# Side-chain swaps in a minibinder for a LysR family regulator

The target is a LysR family transcriptional regulator from Hyphomicrobiales, possibly a single domain of it.

Target sequence: MIETGKQLSRTIEIDDARAISFMGPELRVYSTPSILSDIEFACRDLLLTMLDEGMDSVGSHVALEHVGAAKLGQRAGVVVAVTEANKRRITFSASVTCGGRAIANASHVRTIVSVADLKARIGQL

Starting minibinder, 80 residues: DKKQPFYFDFNINLKDADGKIVATRIIKVILPKKDPPTPAQVEAAFKLFDEEFEKNKDAIAKDEAAFKKFAADIKKKLQQ

A model of the two together, with the target as the first chain:
């Protein structure tokens, strides 16, 4: 049973892979795609704490507002929480901060799946 | 009633003297409390971790025993 209000709080270094390179070395900031990736993994990992073996989830929706900058080498704080659980459809809120400053806010939806069932469906593509 | 506790996860890049990442680690802190931490409590936990990590980062990069002690100390401080 997935419980609303469950939360995961995580810190991550904004490493070389997470920071943009396309505006030169002085503007190595936390990229929007990496913020999304970090939010997705945090949401998935939170769900995994409440799922039985053999179950996982796939993403189906994201709305992300990237509102602040954080530099290569800083640590981002990611907080995700379950805001709605409707059978296998789980909605999350996410916030990302750096040194107390807001970096991003998001909503995200994941669908709980049996890994075995998903393998069978993908194998028929 | 048997719901899993709330987590803090601290993802750590361990670096050599040249700043290159030589390992990654994660410290997971399981909180026995029923209620989620408030935003202020989360920020305080992040700040505590950041301060302690900066003090210890070179030692824990070179010494697994130092890392294990650091991880245990962080868990103890956050679970109080």
């Amino acid at each position: 049973m997935i419980e609303t209000g469950k939360q995961l709080s995580r810190t991550i270094e904004i490493d070389d892979a997470r920071a943009i390179s396309f505006m030169g070395p002085e503007l190595r900031v936390y990229s929007t795609p990496s913020i999304l990736s970090d939010i997705e993994f945090a949401c998935r990992d939170l769900l995994l704490t409440m799922l039985d073996e053999g179950m996982d989830s796939v993403g189906s929706h994201v709305a992300l507002e990237h509102v602040g900058a954080a530099k290569l080498g800083q640590r981002a704080g990611v907080v995700v929480a379950v805001t709605e659980a409707n059978k296998r459809r789980i909605t999350f809120s996410a916030s990302v901060t750096c040194g107390g400053r807001a970096i991003a806010n998001a909503s995200h939806v994941r669908t709980i799946v049996s890994v075995a069932d998903l393998k069978a469906r993908i194998g028929q593509l | 009633d048997k719901k899993q506790p709330f987590y803090f996860d601290f993802n750590i890049n361990l670096k050599d003297a040249d700043g290159k990442i030589v390992a990654t680690r994660i410290i997971k802190v399981i909180l026995p409390k029923k209620d989620p931490p408030t935003p202020a409590q989360v920020e305080a936990a992040f700040k505590l971790f950041d301060e302690e990590f900066e003090k210890n980062k070179d030692a824990i990069a070179k010494d697994e025993a130092a890392f294990k002690k650091f991880a245990a100390d962080i868990k103890k401080k956050l679970q109080q």

The site centers on the target strand from G5 to E13, with R75, G77 and V79 on another strand and D45, L46 and T49 on a helix. The binder's first strand pairs with the central target strand through backbone hydrogen bonds, while its first helix presents F46, F49 and D50.

All structures and outcomes here are computed, and none has been tested experimentally. Each design is made from, and compared with, the best so far, called the parent. Swaps are always in the binder, and target residues are marked as such.

## 1. F6H and D9E

How would you describe the impact of F6H and D9E on binding?

Positive, by prediction. On the first strand, H6 keeps the contact with target K6 and trades packing against target Q7 for a hydrogen bond to its backbone. Binder Y7 also gains a backbone bond to that residue. The longer E9 preserves the strand pairing and the salt bridge to target R10, though it nears the like-charged target D45. Extended pairing may explain the gain, but neither swap is isolated. Both carry forward.

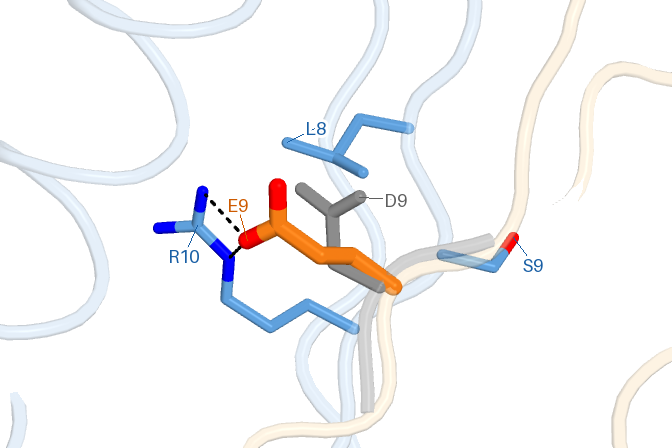
D9E beside target L8, S9 and R10, with the old side chain gray, the new one orange and target residues blue. Here and below, any dashes link polar atoms that lie close in one sampled model; the text goes by what most predictions agree on, which may be fewer bonds.

## 2. P36S and F49Y

How does the P36S, F49Y design bind compared with the parent?

It is predicted to bind more weakly. Loop residue P36 rests against target Q7, whereas serine bonds to the backbone of target G5. In the helix, F49 lies against target R75, but the more polar tyrosine only grazes target R75 and T11. Binder Y7 also loses its backbone bond to target Q7. New contacts from F53 and E54 to target R75 apparently fail to compensate, and the parent stays.

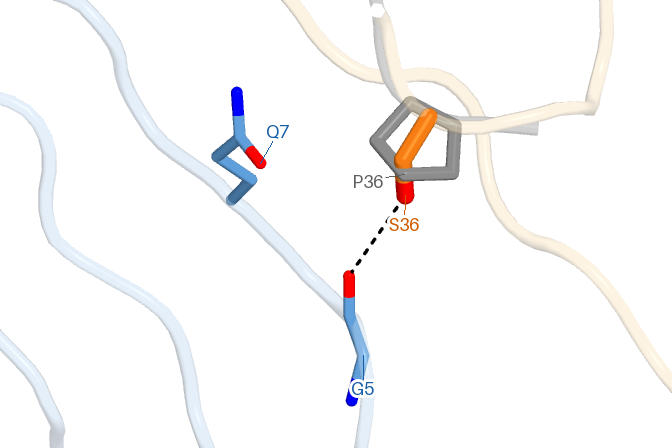
P36S with target G5 and Q7.

## 3. N11D and D50W

Would N11D with D50W make a stronger or a weaker candidate?

Far weaker, the prediction suggests. On the strand, D11 still pairs with target T11 but loses the backbone hydrogen bond to target R75. On the helix, tryptophan contacts both of these residues but cannot keep the salt bridge to the arginine, which also loses touch with F49. Disruption around target R75 probably matters, despite a new salt bridge from E54. Neither swap is kept.

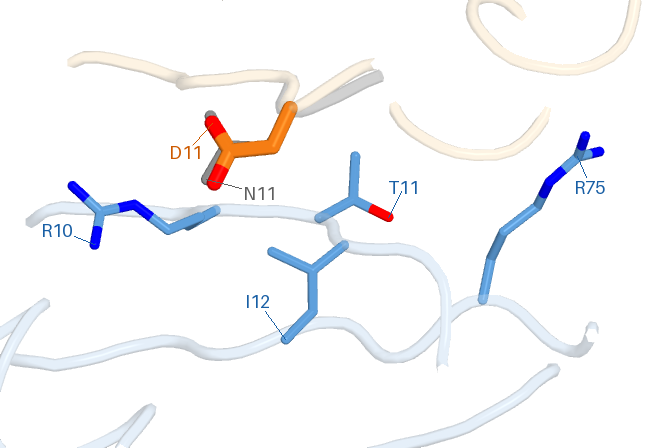
N11D with target R10, T11, I12 and R75.

## 4. E9D and F46L

Is the E9D, F46L design better than, worse than or the same as the parent?

Far worse, as modelled. The helix's F46 ring spans target S9, R10, T11, G77 and V79, while the smaller leucine reaches only target T11. D9 restores the starting residue and keeps the strand pairing and salt bridge, so losing the broad aromatic surface is the likelier cause. The parent stands.

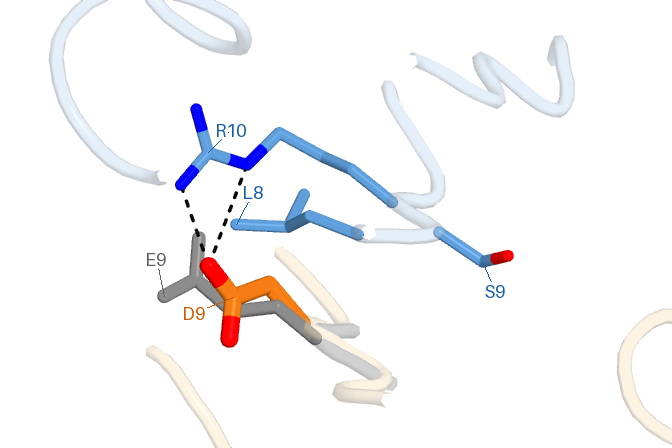
E9D with target L8, S9 and R10.

## 5. N13R and D50Q

What impact do N13R and D50Q have on binding?

A strongly negative one is expected. In the parent, strand residue N13 hydrogen-bonds to target E13, and D50 pairs with target R75. The variant cannot be placed reliably, so its contacts are unknown. Neutral glutamine cannot form the salt bridge, which may contribute, as may the bulk of the new arginine. Both swaps are dropped.

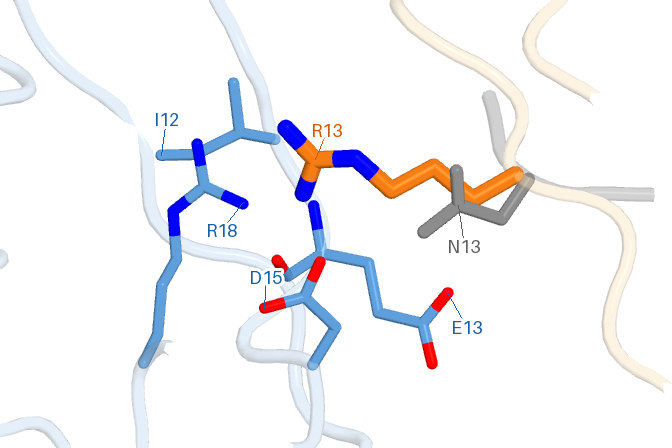
N13R laid onto the parent's pose, with target I12, E13, D15 and R18.

## 6. K3L and P5K

Compared with the parent, how does the K3L, P5K design bind?

More tightly, according to the prediction. Loop position 3 has no steady target contact before or after, and strand position 5 only brushes the target. Nearby, Y7 gains contact with target K6 and E9 with target L8, while Q4 trades a bond to target K6 for one to the backbone of target T4. Removing proline may let the strand settle better, though the swapped residues' own contacts explain little. This becomes the parent.

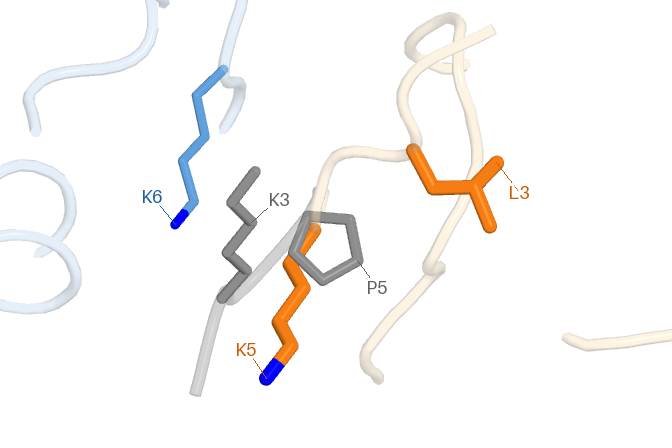
P5K and K3L with target K6.

## 7. N11Y and D50R

Is a design with N11Y and D50R a stronger or a weaker candidate?

Much weaker, it seems from the computation. The parent's N11 pairs with target T11, and both N11 and D50 engage target R75. No dependable arrangement emerges for the variant. Arginine at position 50 would replace attraction to target R75 with repulsion, a plausible cause, but this pair cannot reveal the tyrosine's effect. The parent is unchanged.

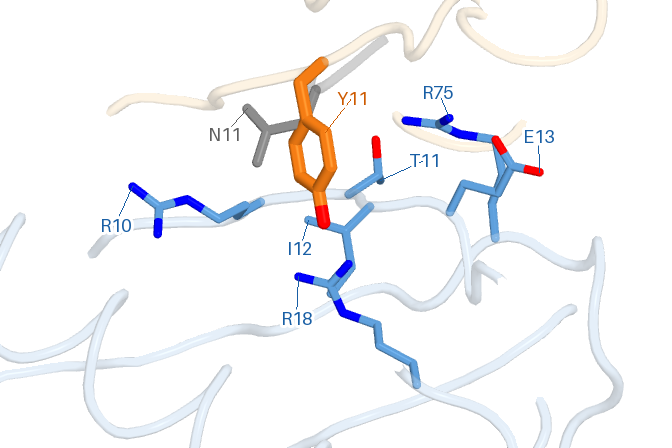
N11Y laid onto the parent's pose, with target R10, T11, I12, E13, R18 and R75.

## 8. K5R and D50W

Do K5R and D50W leave binding better, worse or the same?

Worse, by prediction. Position 5 remains at the fringe of the interface. W50 leans on target T11 and R75 in place of the salt bridge. As in design 3, N11 and F49 lose contacts with target R75 and F46 loses target V79, while E54 gains a salt bridge. The repeated pattern suggests that the bulky tryptophan disturbs this patch. Neither swap carries forward.

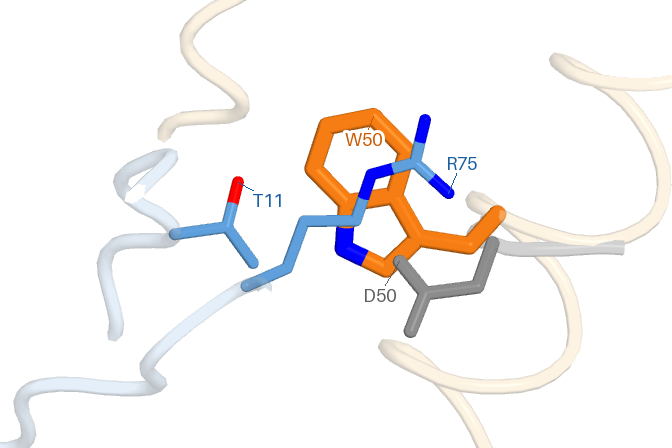
D50W with target T11 and R75.

## 9. Y7V and K15Y

How would you describe the effect of Y7V and K15Y?

Negative, most likely, as computed. From the strand, Y7 reaches target K6, L8, L46 and T49. The short valine loses all of these and the backbone bond to target Q7. Y15 replaces a salt bridge to target E13 with a hydrogen bond and packing. Either swap could hurt, though the loss at position 7 is broader. The parent remains.

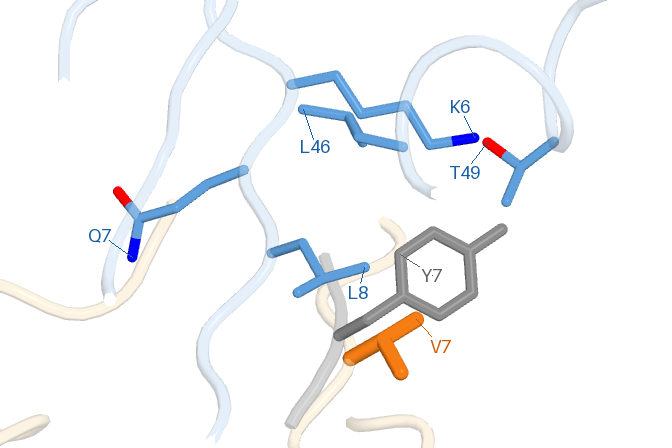
Y7V with target K6, Q7, L8, L46 and T49.

## 10. N11Q and E43Q

How does binding with N11Q and E43Q compare with the parent's?

It is modelled as weaker. Q11 keeps the old contacts and adds a hydrogen bond to the backbone of target E13. Helix position 43, now neutral, leaves the backbone of target G100 to bond with target T97, and Q4 loses its bond to target T4. These mixed changes do not clearly explain the result. Both swaps are discarded.

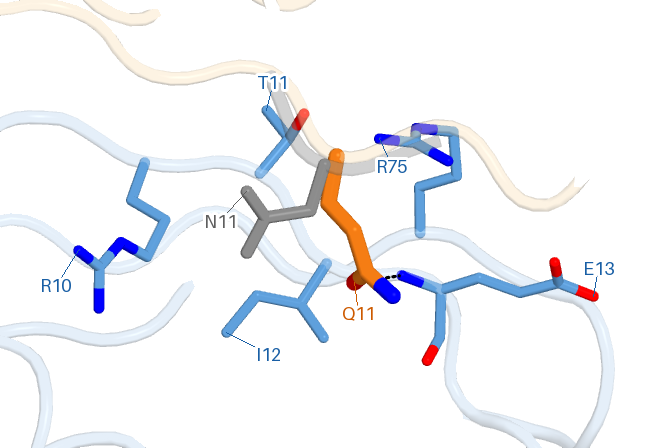
N11Q with target R10, T11, I12, E13 and R75.

## 11. Q4M and N11Y

Would Q4M and N11Y give a stronger or a weaker candidate?

Stronger, the prediction indicates. At the start of the strand, M4 gives up a hydrogen bond to lie along target E3, G5 and K6. Y11 retains the backbone bonds and contact with target I12, and adds packing and a hydrogen bond with target R10. Tyrosine's ring and hydroxyl both suit an arginine neighbor. In the loops, I21 meets target D15 and P37 bonds to target Q7.

The credit cannot be divided, but tyrosine's presence here points toward D50R as the trouble in design 7. This is the new parent.

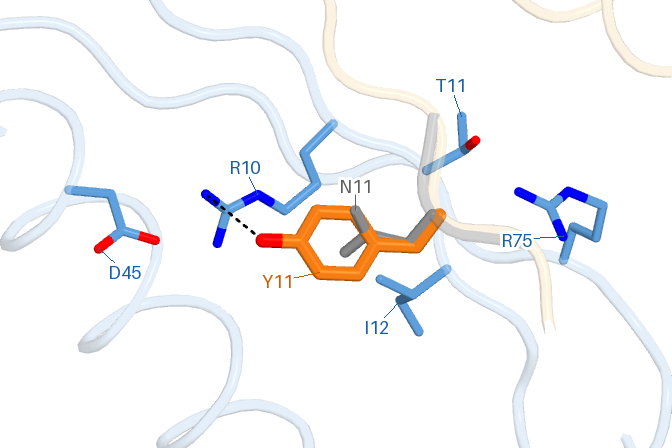
N11Y with target R10, T11, I12, D45 and R75.

## 12. Y7H and E9W

Is the Y7H, E9W design better, worse or no different?

Far worse, as predicted. Its position on the target is uncertain, so only the parent's contacts offer clues. Histidine is smaller and more polar than the tyrosine beside target L8 and L46, and tryptophan removes the charge that pairs with target R10. Either could undermine the strand, and neither is kept.

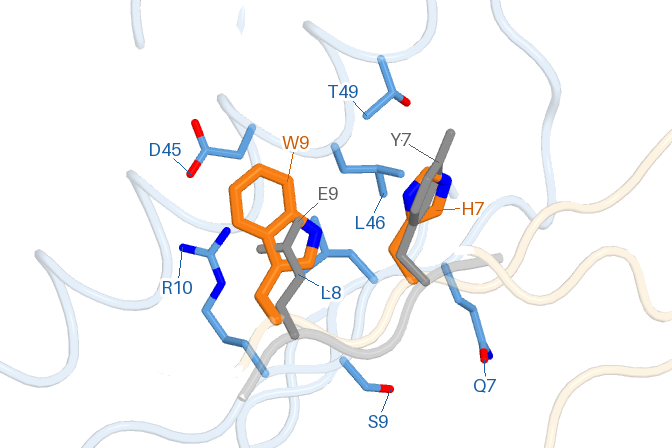
E9W and Y7H laid onto the parent's pose, with target Q7, L8, S9, R10, D45, L46 and T49.

## 13. K5Q and Y11S

What is the impact of K5Q and Y11S on binding?

Negative, the computation suggests. Q5 skims target K6 just as lysine does. S11 keeps the backbone bonds but loses the ring's packing against target R10 and I12, along with the hydrogen bond to that arginine. Serine's small size is a likely cause, though Y7 also loses target L46 and P37 its bond to target Q7. The parent holds.

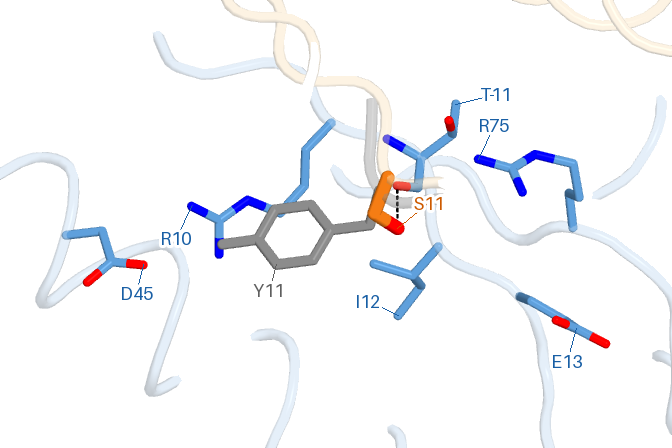
Y11S with target R10, T11, I12, E13, D45 and R75.

## 14. L3Q and V42I

How does the L3Q, V42I design bind relative to the parent?

It is expected to bind more weakly. Position 3 hardly meets target E3 either way. In the helix, the larger I42 makes firmer contact with target V79, but Y7 loses target L46 and F46 loses target R10. The extra bulk may nudge the binder away from these contacts. Both swaps are left behind.

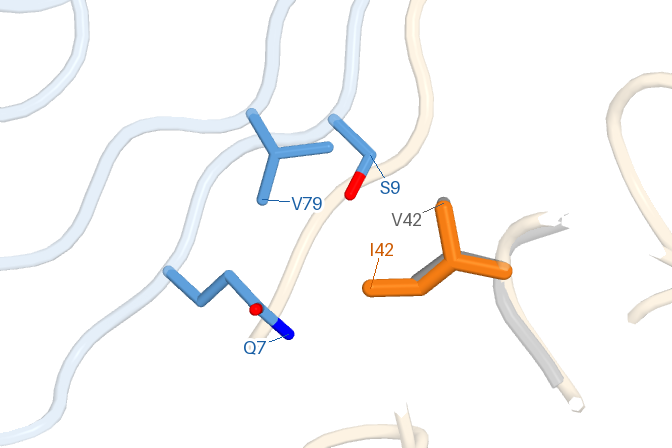
V42I with target Q7, S9 and V79.

## 15. P37V and E43R

Do P37V and E43R make the candidate stronger or weaker?

Much weaker, by prediction. In the parent, loop residue P37 makes a backbone hydrogen bond to target Q7, and E43 bonds to the backbone of target G100. The variant yields no trustworthy complex. Losing proline could loosen the loop, and reversing the charge at position 43 could break its bond, but the two cannot be separated. The parent is retained.

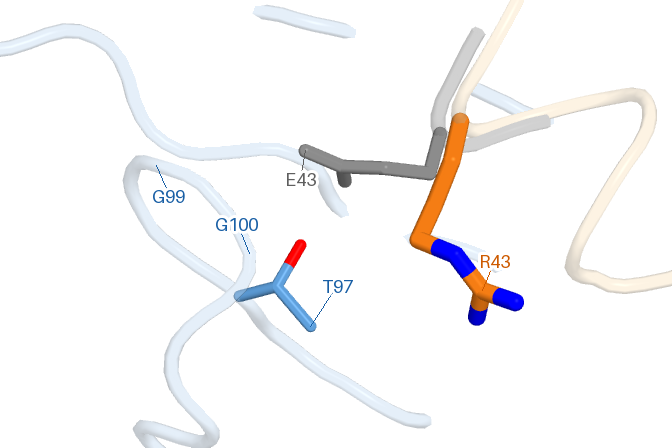
E43R laid onto the parent's pose, with target T97, G99 and G100.

## 16. E9N and D50E

With E9N and D50E, is binding better, worse or the same?

Far worse, as computed. The parent's E9 and D50 form salt bridges to target R10 and R75 respectively, while the variant's placement is unresolved. Asparagine removes the first charge, and glutamate keeps the second but extends its reach. Lost charge, altered geometry or both may be responsible. Neither swap is adopted.

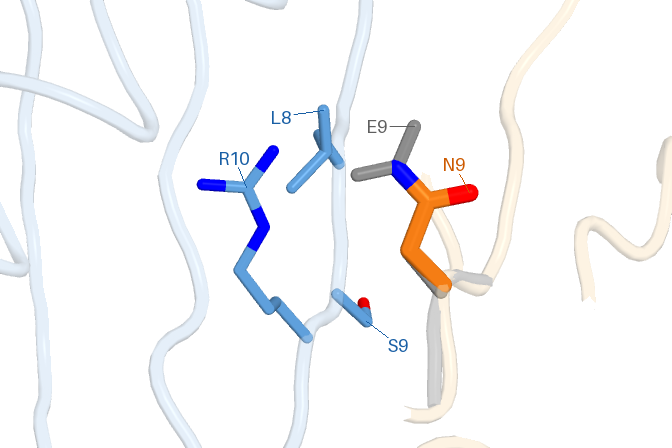
E9N laid onto the parent's pose, with target L8, S9 and R10.

## What this target wants from a binder

Design 11 is the best overall. It carries K3L, Q4M, P5K, F6H, D9E and N11Y, has a confidently modelled interface, and is predicted to bind far better than the start.

Final sequence: DKLMKHYFEFYINLKDADGKIVATRIIKVILPKKDPPTPAQVEAAFKLFDEEFEKNKDAIAKDEAAFKKFAADIKKKLQQ

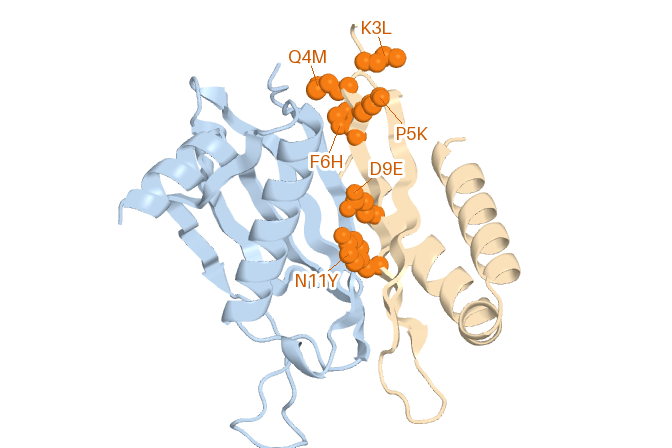
The final complex, with the target pale blue, the binder pale orange and side chains that differ from the start as orange spheres.

The predictions favor a binder strand that pairs with target Q7, S9 and T11. Along it, they favor tyrosine at position 7 to reach the target helix, an acid at 9 for target R10, and tyrosine at 11 against target R10 and I12. M4 and H6 suit the end near target K6, while N13 and K15 offer polar partners to target E13.

On the helix, they favor phenylalanines at 46 and 49 and aspartate at 50 facing target R75. Every design that replaces D50 fares worse, even with glutamate. They also favor keeping P36, P37, V42 and E43.

Because the swaps come in pairs, each preference is an inference. On that basis, avoid shrinking the interface's aromatic residues, removing the acids that face the target's arginines, or adding bulk at helix positions 42 and 50.